A tryptophan set in a loop, among smaller and mostly polar neighbours, was the most distinctive residue of the site examined here. The target was a polymerase nucleotidyl transferase domain-containing protein, and the binder a nanobody of 125 residues.

Target sequence: MRHSWKCVTNERFKNQQYIFPTQQADVLRLVQGAKNDHNVKRIIIFGSSVTAQCNPWSDIDVYFEEEKDLLHFSFAGIEAAVDFWTNFTVDEALLAEIEEKGVCVYER

Starting nanobody: QVQLVETGGGLVQTGGSLRLSCKASGRTISSFKMGWFRQAPGKERDFVAKITWNSGSTTYADSVKGRFTISRDNASNMVYLLMNNLKPEDTAVYYCAAAERFDVDLYYPDGADYWGQGTQVTVSS

Predicted complex (target, then binder):
Amino acid sequence: MRHSWKCVTNERFKNQQYIFPTQQADVLRLVQGAKNDHNVKRIIIFGSSVTAQCNPWSDIDVYFEEEKDLLHFSFAGIEAAVDFWTNFTVDEALLAEIEEKGVCVYER
Amino acid sequence: QVQLVETGGGLVQTGGSLRLSCKASGRTISSFKMGWFRQAPGKERDFVAKITWNSGSTTYADSVKGRFTISRDNASNMVYLLMNNLKPEDTAVYYCAAAERFDVDLYYPDGADYWGQGTQVTVSS
């Protein structure tokens, strides 16, 4: 994680300092959703959201690690466009990049 | 090697519609973030619309929101821009763009790895 930023939300989450500030509120909502979903083991944020190239119109690239392949995530209240993968949909090359460059924001 | 070719531009009356197509060759569009930009005479290349890599979520410039629709068809290797209720200020050369890097965003031209040649759209009063 090359860049760290000021944490700008009232509630903190894991590794929040490595998430671009304008996206921290949206990522917090993803984490809050995961706390209510026992099938979610980890959430890893990657792509521009964890770099200095992020801007207010950037999408959020998200990896969800699930116990079982259950398809339903709520993105209610999230402003950014969300693009997501799971351990059941990601290919090996992308998973390696996610593990190398991503920021884990939730782990059960 | 990736090539992007835009088609579907032309002359249309105010209030009319056009559908732009972007055909990718060399590699599949499932390997890219995809988007559209436009450039009016004497202006810089401006963001129009983008579509996410996997889930198909879309983002639009405020000036086109509600009138334009971006879509992709990975099976035919095509990206589309449906433009409804066209206005004279929509007159521009429209460019298809692709980005293969996750650590950049296709909102700014600097994020694009590949560009099409452009297709002219002219909206008459």

All structures and binding effects described here were predicted by computation, and none was measured. Residues were numbered sequentially along each chain, without an antibody scheme. Each step mutated the best nanobody so far, termed the reference, and was judged against it.

## Step 1: positions 53, 103 and 108

Where Trp53 to Arg, Asp103 to Thr and Tyr108 to Asn were made together, predicted affinity climbed sharply. The starting nanobody could not be placed reliably on the target. Now Arg53, in CDR2, hydrogen-bonded through its backbone to target Asp83 and lay against target Trp85. In CDR3, Thr103 grazed target Gly47, Ser48, Thr51 and Gln53, while Asn108 made no lasting contact. The gain could not be divided among the mutations, and all three entered the reference.

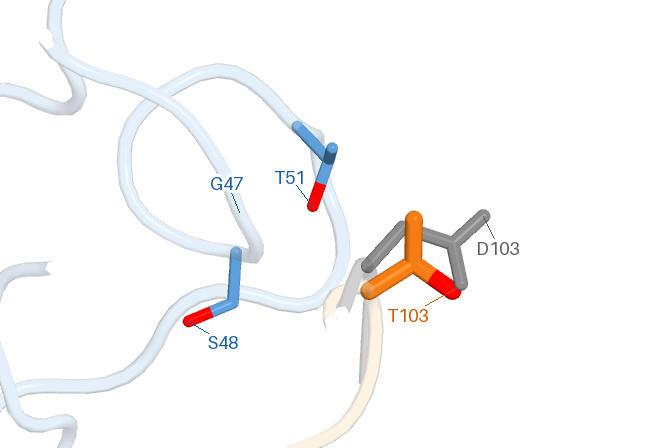
Asp103 to Thr, with the old side chain in gray, the new in orange, and target Gly47, Ser48 and Thr51 in blue. Throughout, dashed lines are the polar contacts of just the one model drawn; the text counts only contacts that most of the models share.

## Step 2: position 54

Introducing Asn54 to Ser brought a steep decline in predicted binding. Serine kept this CDR2 position's hydrogen bonds to target Asp83 and Phe84 but lost its packing against target Trp85, presumably for lack of reach. Binder Asp105 also stopped resting on target Ser58. Asn54 was retained.

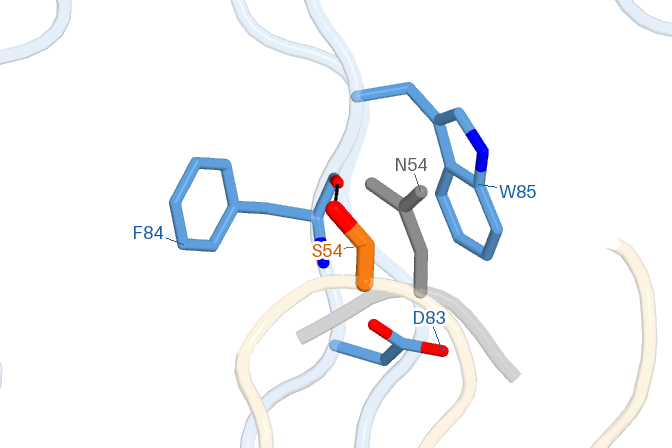
Asn54 to Ser beside target Asp83, Phe84 and Trp85.

## Step 3: positions 52, 103 and 107

Thr52 to Ser, Thr103 to Val and Tyr107 to Leu amounted to a severe predicted impairment. Thr52 had rested against target Asp59 and Asp83, and Tyr107 against target Trp57, whereas Thr103 had made only glancing contact. The variant yielded no dependable structure from which to assign blame, and was discarded.

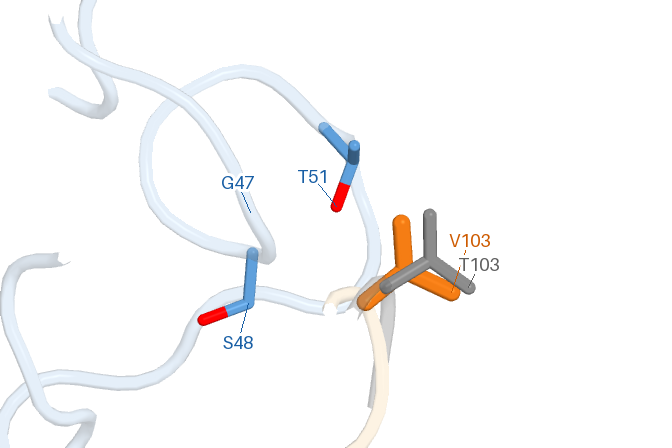
Thr103 to Val beside target Gly47, Ser48 and Thr51.

## Step 4: position 103

Once Thr103 to Asp was made, the nanobody was predicted to bind more tightly. This restored the starting residue and set a new reference, suggesting that threonine had been a passenger in step 1. Both residues merely brushed the same target loop, so the contacts did not explain the gain.

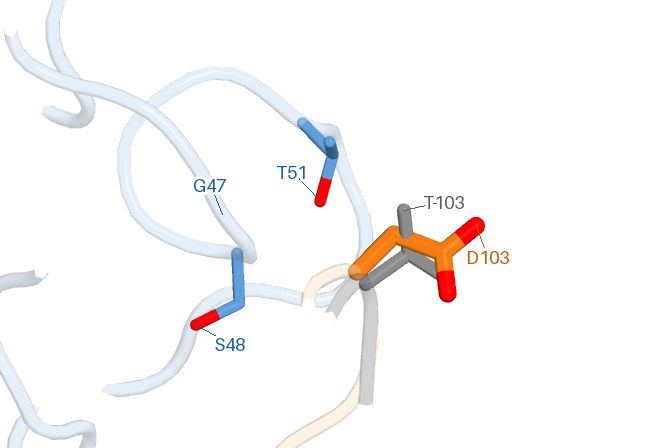
Thr103 to Asp near target Gly47, Ser48 and Thr51.

## Step 5: positions 55, 57 and 105

In the variant carrying Ser55 to Leu, Ser57 to Phe and Asp105 to Thr, modelled binding was far weaker than in the reference. Both CDR2 serines had hydrogen-bonded to the backbone of target Val82, and Asp105 to that of target Asp59. No reliable complex emerged, perhaps because bulky side chains crowded the target strand, although no mutation was isolated. The reference stood.

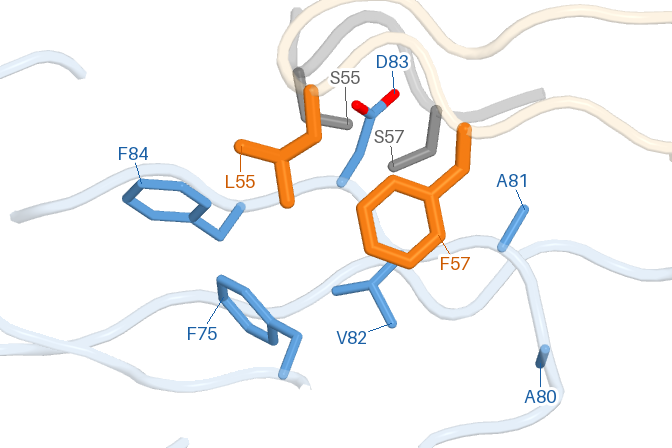
Ser55 to Leu and Ser57 to Phe along target Ala81, Val82, Asp83 and Phe84.

## Step 6: positions 53, 54 and 105

The mutations Arg53 to Leu, Asn54 to Val and Asp105 to Val greatly reduced predicted affinity. Arg53 and Asn54 had engaged target Asp83 and Trp85, and Asp105 target Ser58 and Asp59. With all three polar side chains made hydrophobic, the nanobody's placement became uncertain, and none of the changes was kept.

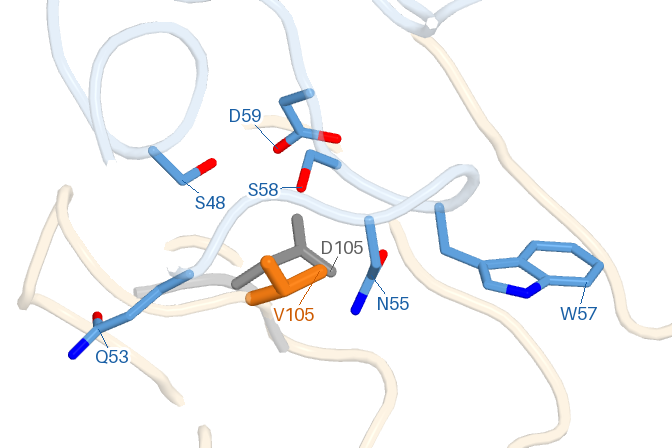
Asp105 to Val near target Trp57, Ser58 and Asp59.

## Step 7: position 50

Where Lys50 to Tyr was made, computed affinity fell steeply. Tyrosine preserved this CDR2 position's hydrogen bond to the backbone of target Trp57, and also packed against target Asp59 and bonded to its backbone. Binder Asp105, however, exchanged its own bond to that backbone for one to target Ser58. This rearrangement, or the loss of positive charge near an acid, may have outweighed the additions. Lysine stayed.

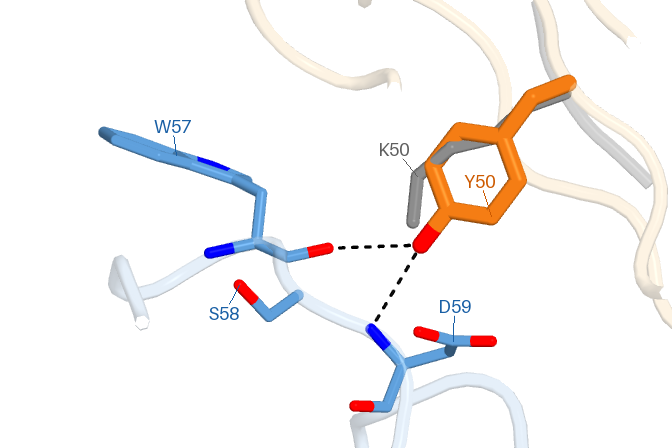
Lys50 to Tyr beside target Trp57, Ser58 and Asp59.

## Step 8: position 104

Introducing Val104 to Ile gave an improvement in predicted binding. Valine had only skimmed target Ser48, whereas isoleucine packed against target Gln53, and neighbouring binder Asp103 gained a backbone hydrogen bond to target Thr51. The extra carbon plausibly seated CDR3 more firmly on this loop. The variant became the reference.

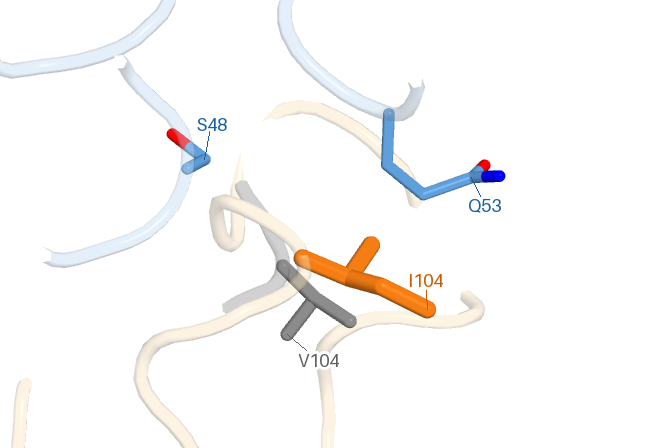
Val104 to Ile with target Ser48 and Gln53.

## Step 9: positions 53, 102 and 105

For Arg53 to Val, Phe102 to Leu and Asp105 to Gln, the prediction was a large impairment. Phe102, in CDR3, had nestled among target Phe46, Asp61, Trp85 and Leu94, sharing a main-chain hydrogen bond with target Ser48. Leucine may have filled that space poorly, but the other mutations also altered contacting residues, and the complex could not be modelled with confidence. All three were dropped.

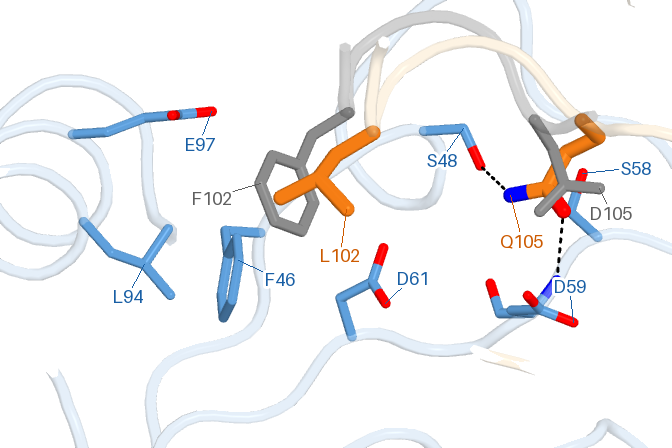
Phe102 to Leu and Asp105 to Gln among target Phe46, Ser48, Ser58, Asp59, Asp61 and Leu94.

## Step 10: position 55

Once Ser55 to Pro was introduced, the nanobody was expected to bind much more loosely. Serine had hydrogen-bonded to the backbone of target Val82, bonded to target Asp83 through both side chain and backbone, and leaned on target Phe84. Proline has neither a hydroxyl nor an amide hydrogen, which probably explained why no settled binding mode remained. Serine was kept.

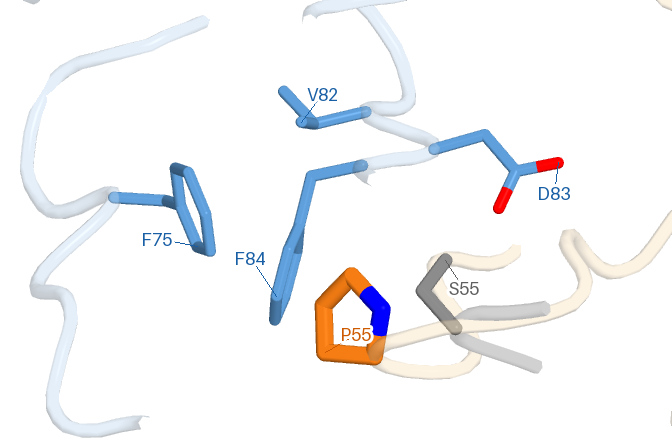
Ser55 to Pro beside target Val82, Asp83 and Phe84.

## Step 11: position 105

In the Asp105 to Ser variant, predicted binding was much weaker than in the reference. Aspartate had rested on target Ser58 and bonded to the backbone of target Asp59, despite that residue's like charge. Serine only grazed target Asn55, Trp57 and Ser58. Binder Thr52 picked up packing against target Asp59, but both contacts gained in step 8 vanished. Asp105, which was retained, thus appeared to brace CDR3.

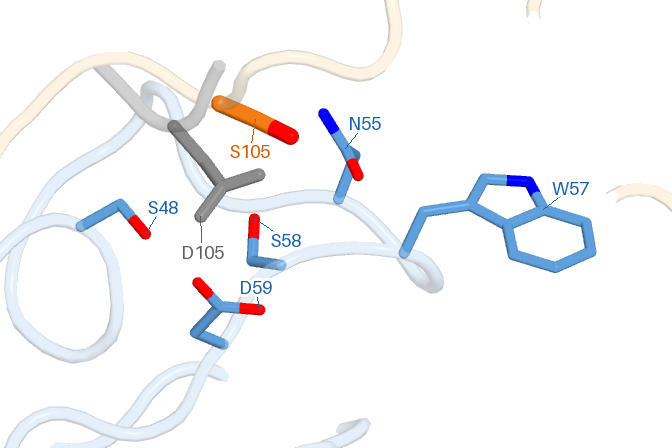
Asp105 to Ser near target Asn55, Trp57, Ser58 and Asp59.

## Step 12: position 103

The Asp103 to Val mutation reduced predicted affinity. Valine held the backbone hydrogen bond to target Thr51 and even added packing there, so the contacts did not account for the loss. Aspartate remained, having now outperformed both threonine and valine.

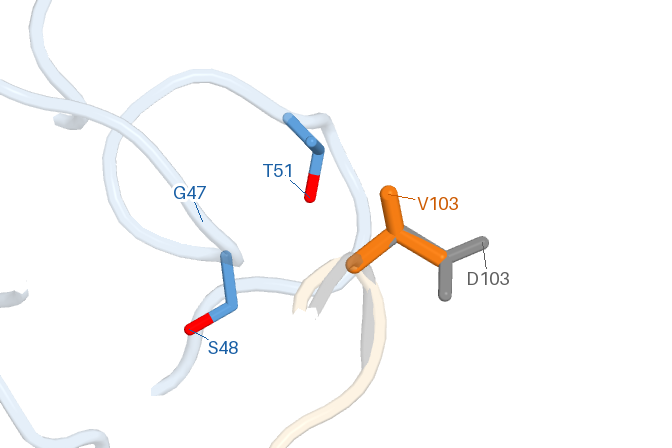
Asp103 to Val beside target Gly47, Ser48 and Thr51.

## Step 13: positions 50, 55 and 102

Where Lys50 to Ser, Ser55 to Ile and Phe102 to Ile were combined, modelled affinity dropped sharply. The mutations removed the amine that by now formed a salt bridge with target Asp59, the hydroxyl bonded to the target strand, and the ring lying against target Phe46 and Trp85. Any of these losses might have caused the resulting uncertain placement. The reference was unchanged.

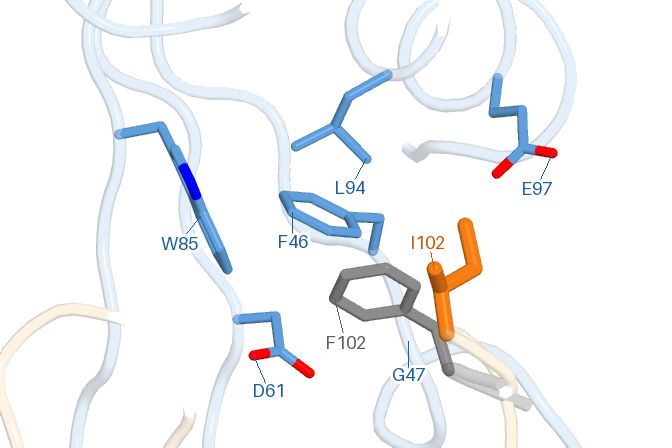
Phe102 to Ile among target Phe46, Asp61, Trp85 and Leu94.

## Step 14: position 107

Introducing Tyr107 to Lys produced a large decline in computed binding. Both side chains lay against target Trp57, so no lost contact explained it. An aromatic ring may simply have suited the flat indole better than a flexible, charged chain. Tyrosine stayed.

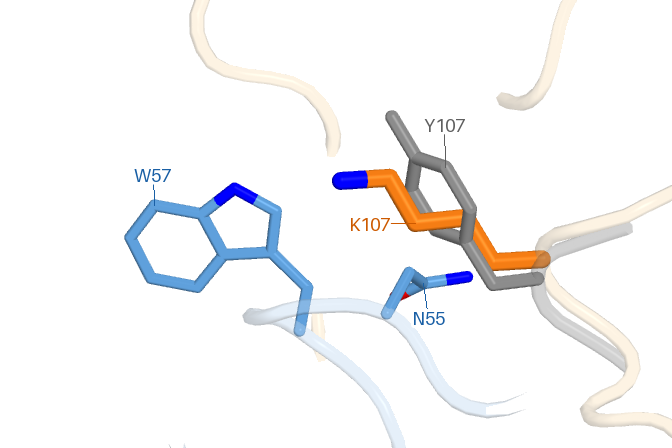
Tyr107 to Lys with target Asn55 and Trp57.

## Step 15: position 53

Arg53 to Trp was predicted to be a major impairment. Arginine had lain on target Trp85, its backbone bonded to target Asp83, and restoring the starting tryptophan sufficed to leave the complex ill defined. This pointed to Arg53, which was kept, as an important contributor in step 1, perhaps because a flexible cation suited the acidic surroundings.

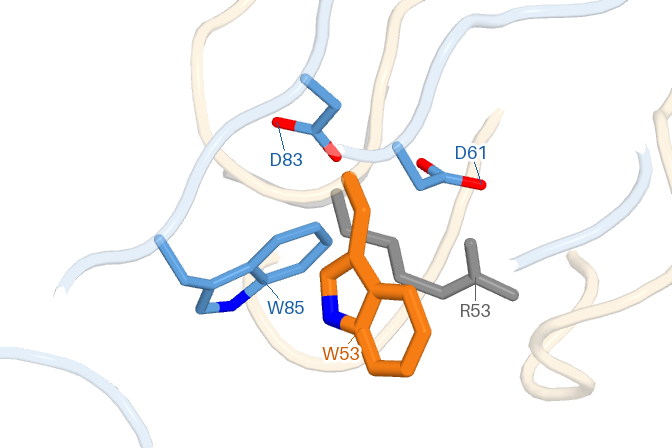
Arg53 to Trp near target Asp61, Asp83 and Trp85.

## Step 16: position 50

Once Lys50 to Trp was made, the nanobody bound far more loosely in the model. Tryptophan pressed against target Asp59 but gave up the salt bridge to it and the hydrogen bond to target Trp57. Binder Ile104 lost its packing on target Gln53, and binder Asp105 switched its bonding from target Asp59 to target Ser48 and Ser58. As with tyrosine, an uncharged ring seemed to disturb CDR3, and lysine was retained.

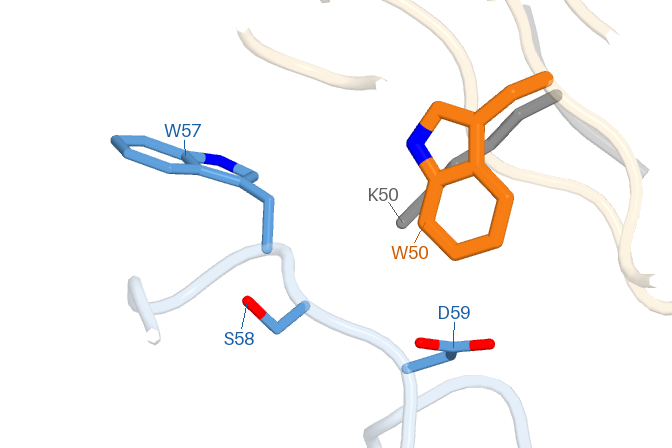
Lys50 to Trp beside target Trp57, Ser58 and Asp59.

## Step 17: positions 57, 102 and 103

With Ser57 to Phe, Phe102 to Arg and Asp103 to Ile, predicted binding was far weaker than in the reference. Ser57 had sat against target Ala81, Phe102 in its largely hydrophobic niche, and Asp103 beside target Thr51. Placing a charge in that niche may have been costly, but without a trustworthy structure the combined effects could not be separated. The variant was set aside.

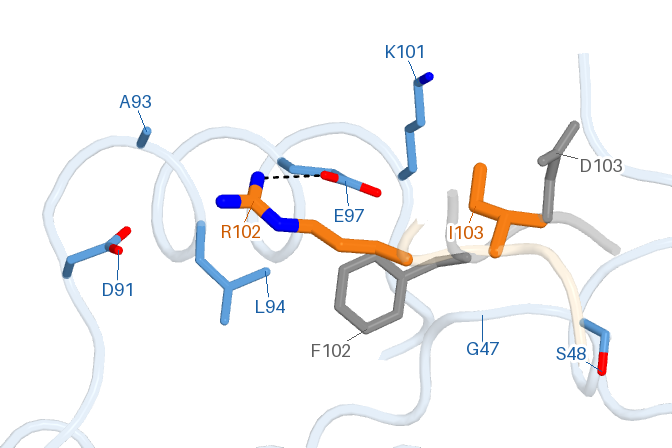
Phe102 to Arg and Asp103 to Ile near target Ser48, Thr51, Leu94 and Glu97.

## Step 18: position 52

The Thr52 to Gln mutation strongly reduced expected affinity. Glutamine kept threonine's packing against target Asp83 and added both packing and a hydrogen bond with target Asp59. The contacts therefore left the loss unexplained, though crowding by a longer side chain was possible. Threonine was kept.

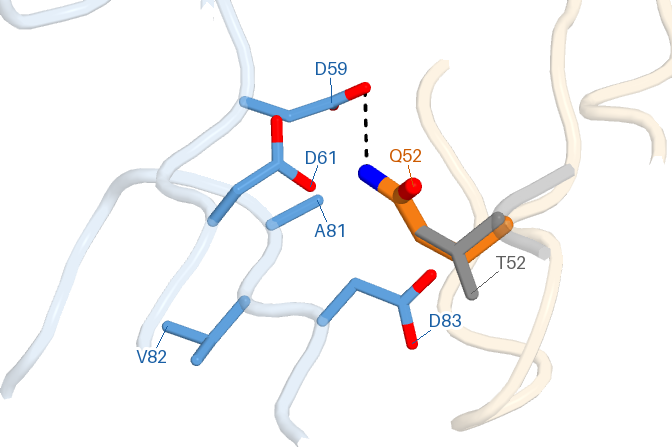
Thr52 to Gln near target Asp59, Asp61 and Asp83.

## The resulting design

The best design was that of step 8, which carried Trp53 to Arg, Val104 to Ile and Tyr108 to Asn and was predicted to bind far better than the start.

Final nanobody: QVQLVETGGGLVQTGGSLRLSCKASGRTISSFKMGWFRQAPGKERDFVAKITRNSGSTTYADSVKGRFTISRDNASNMVYLLMNNLKPEDTAVYYCAAAERFDIDLYNPDGADYWGQGTQVTVSS

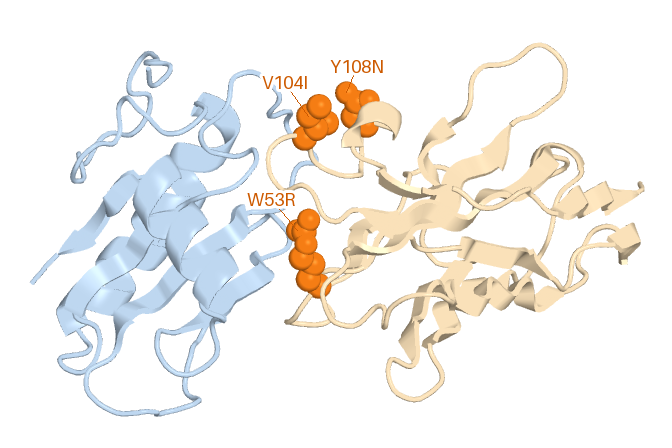
The final complex, with the target in pale blue, the nanobody in pale orange and side chains differing from the start as orange spheres.

The predictions favored a polar CDR2 laid along the target from Ala81 to Trp85. In the binder, this meant a compact Thr52, Arg53 and Asn54 reaching target Trp85, and a small, hydrogen-bonding Ser55. Binder Ser57 also touched this stretch but was never varied alone. Target Asp59 was met by positive charge from binder Lys50 and the untested Lys33.

In CDR3, the models favored Asp103, Ile104 against target Gln53, Asp105 bonded to the target backbone, and an aromatic Tyr107 on target Trp57. Binder Phe102 filled the niche by target Phe46, Trp85 and Leu94, although it was replaced only in combinations, and binder Asn108 had no demonstrated role. The changes to avoid, by prediction, were large rings at binder positions 50 and 53, glutamine at 52, serine at 54 or 105, proline at 55, threonine or valine at 103, and lysine at 107. Added contacts did not by themselves improve modelled binding, least of all where they displaced the polar network around target Asp59.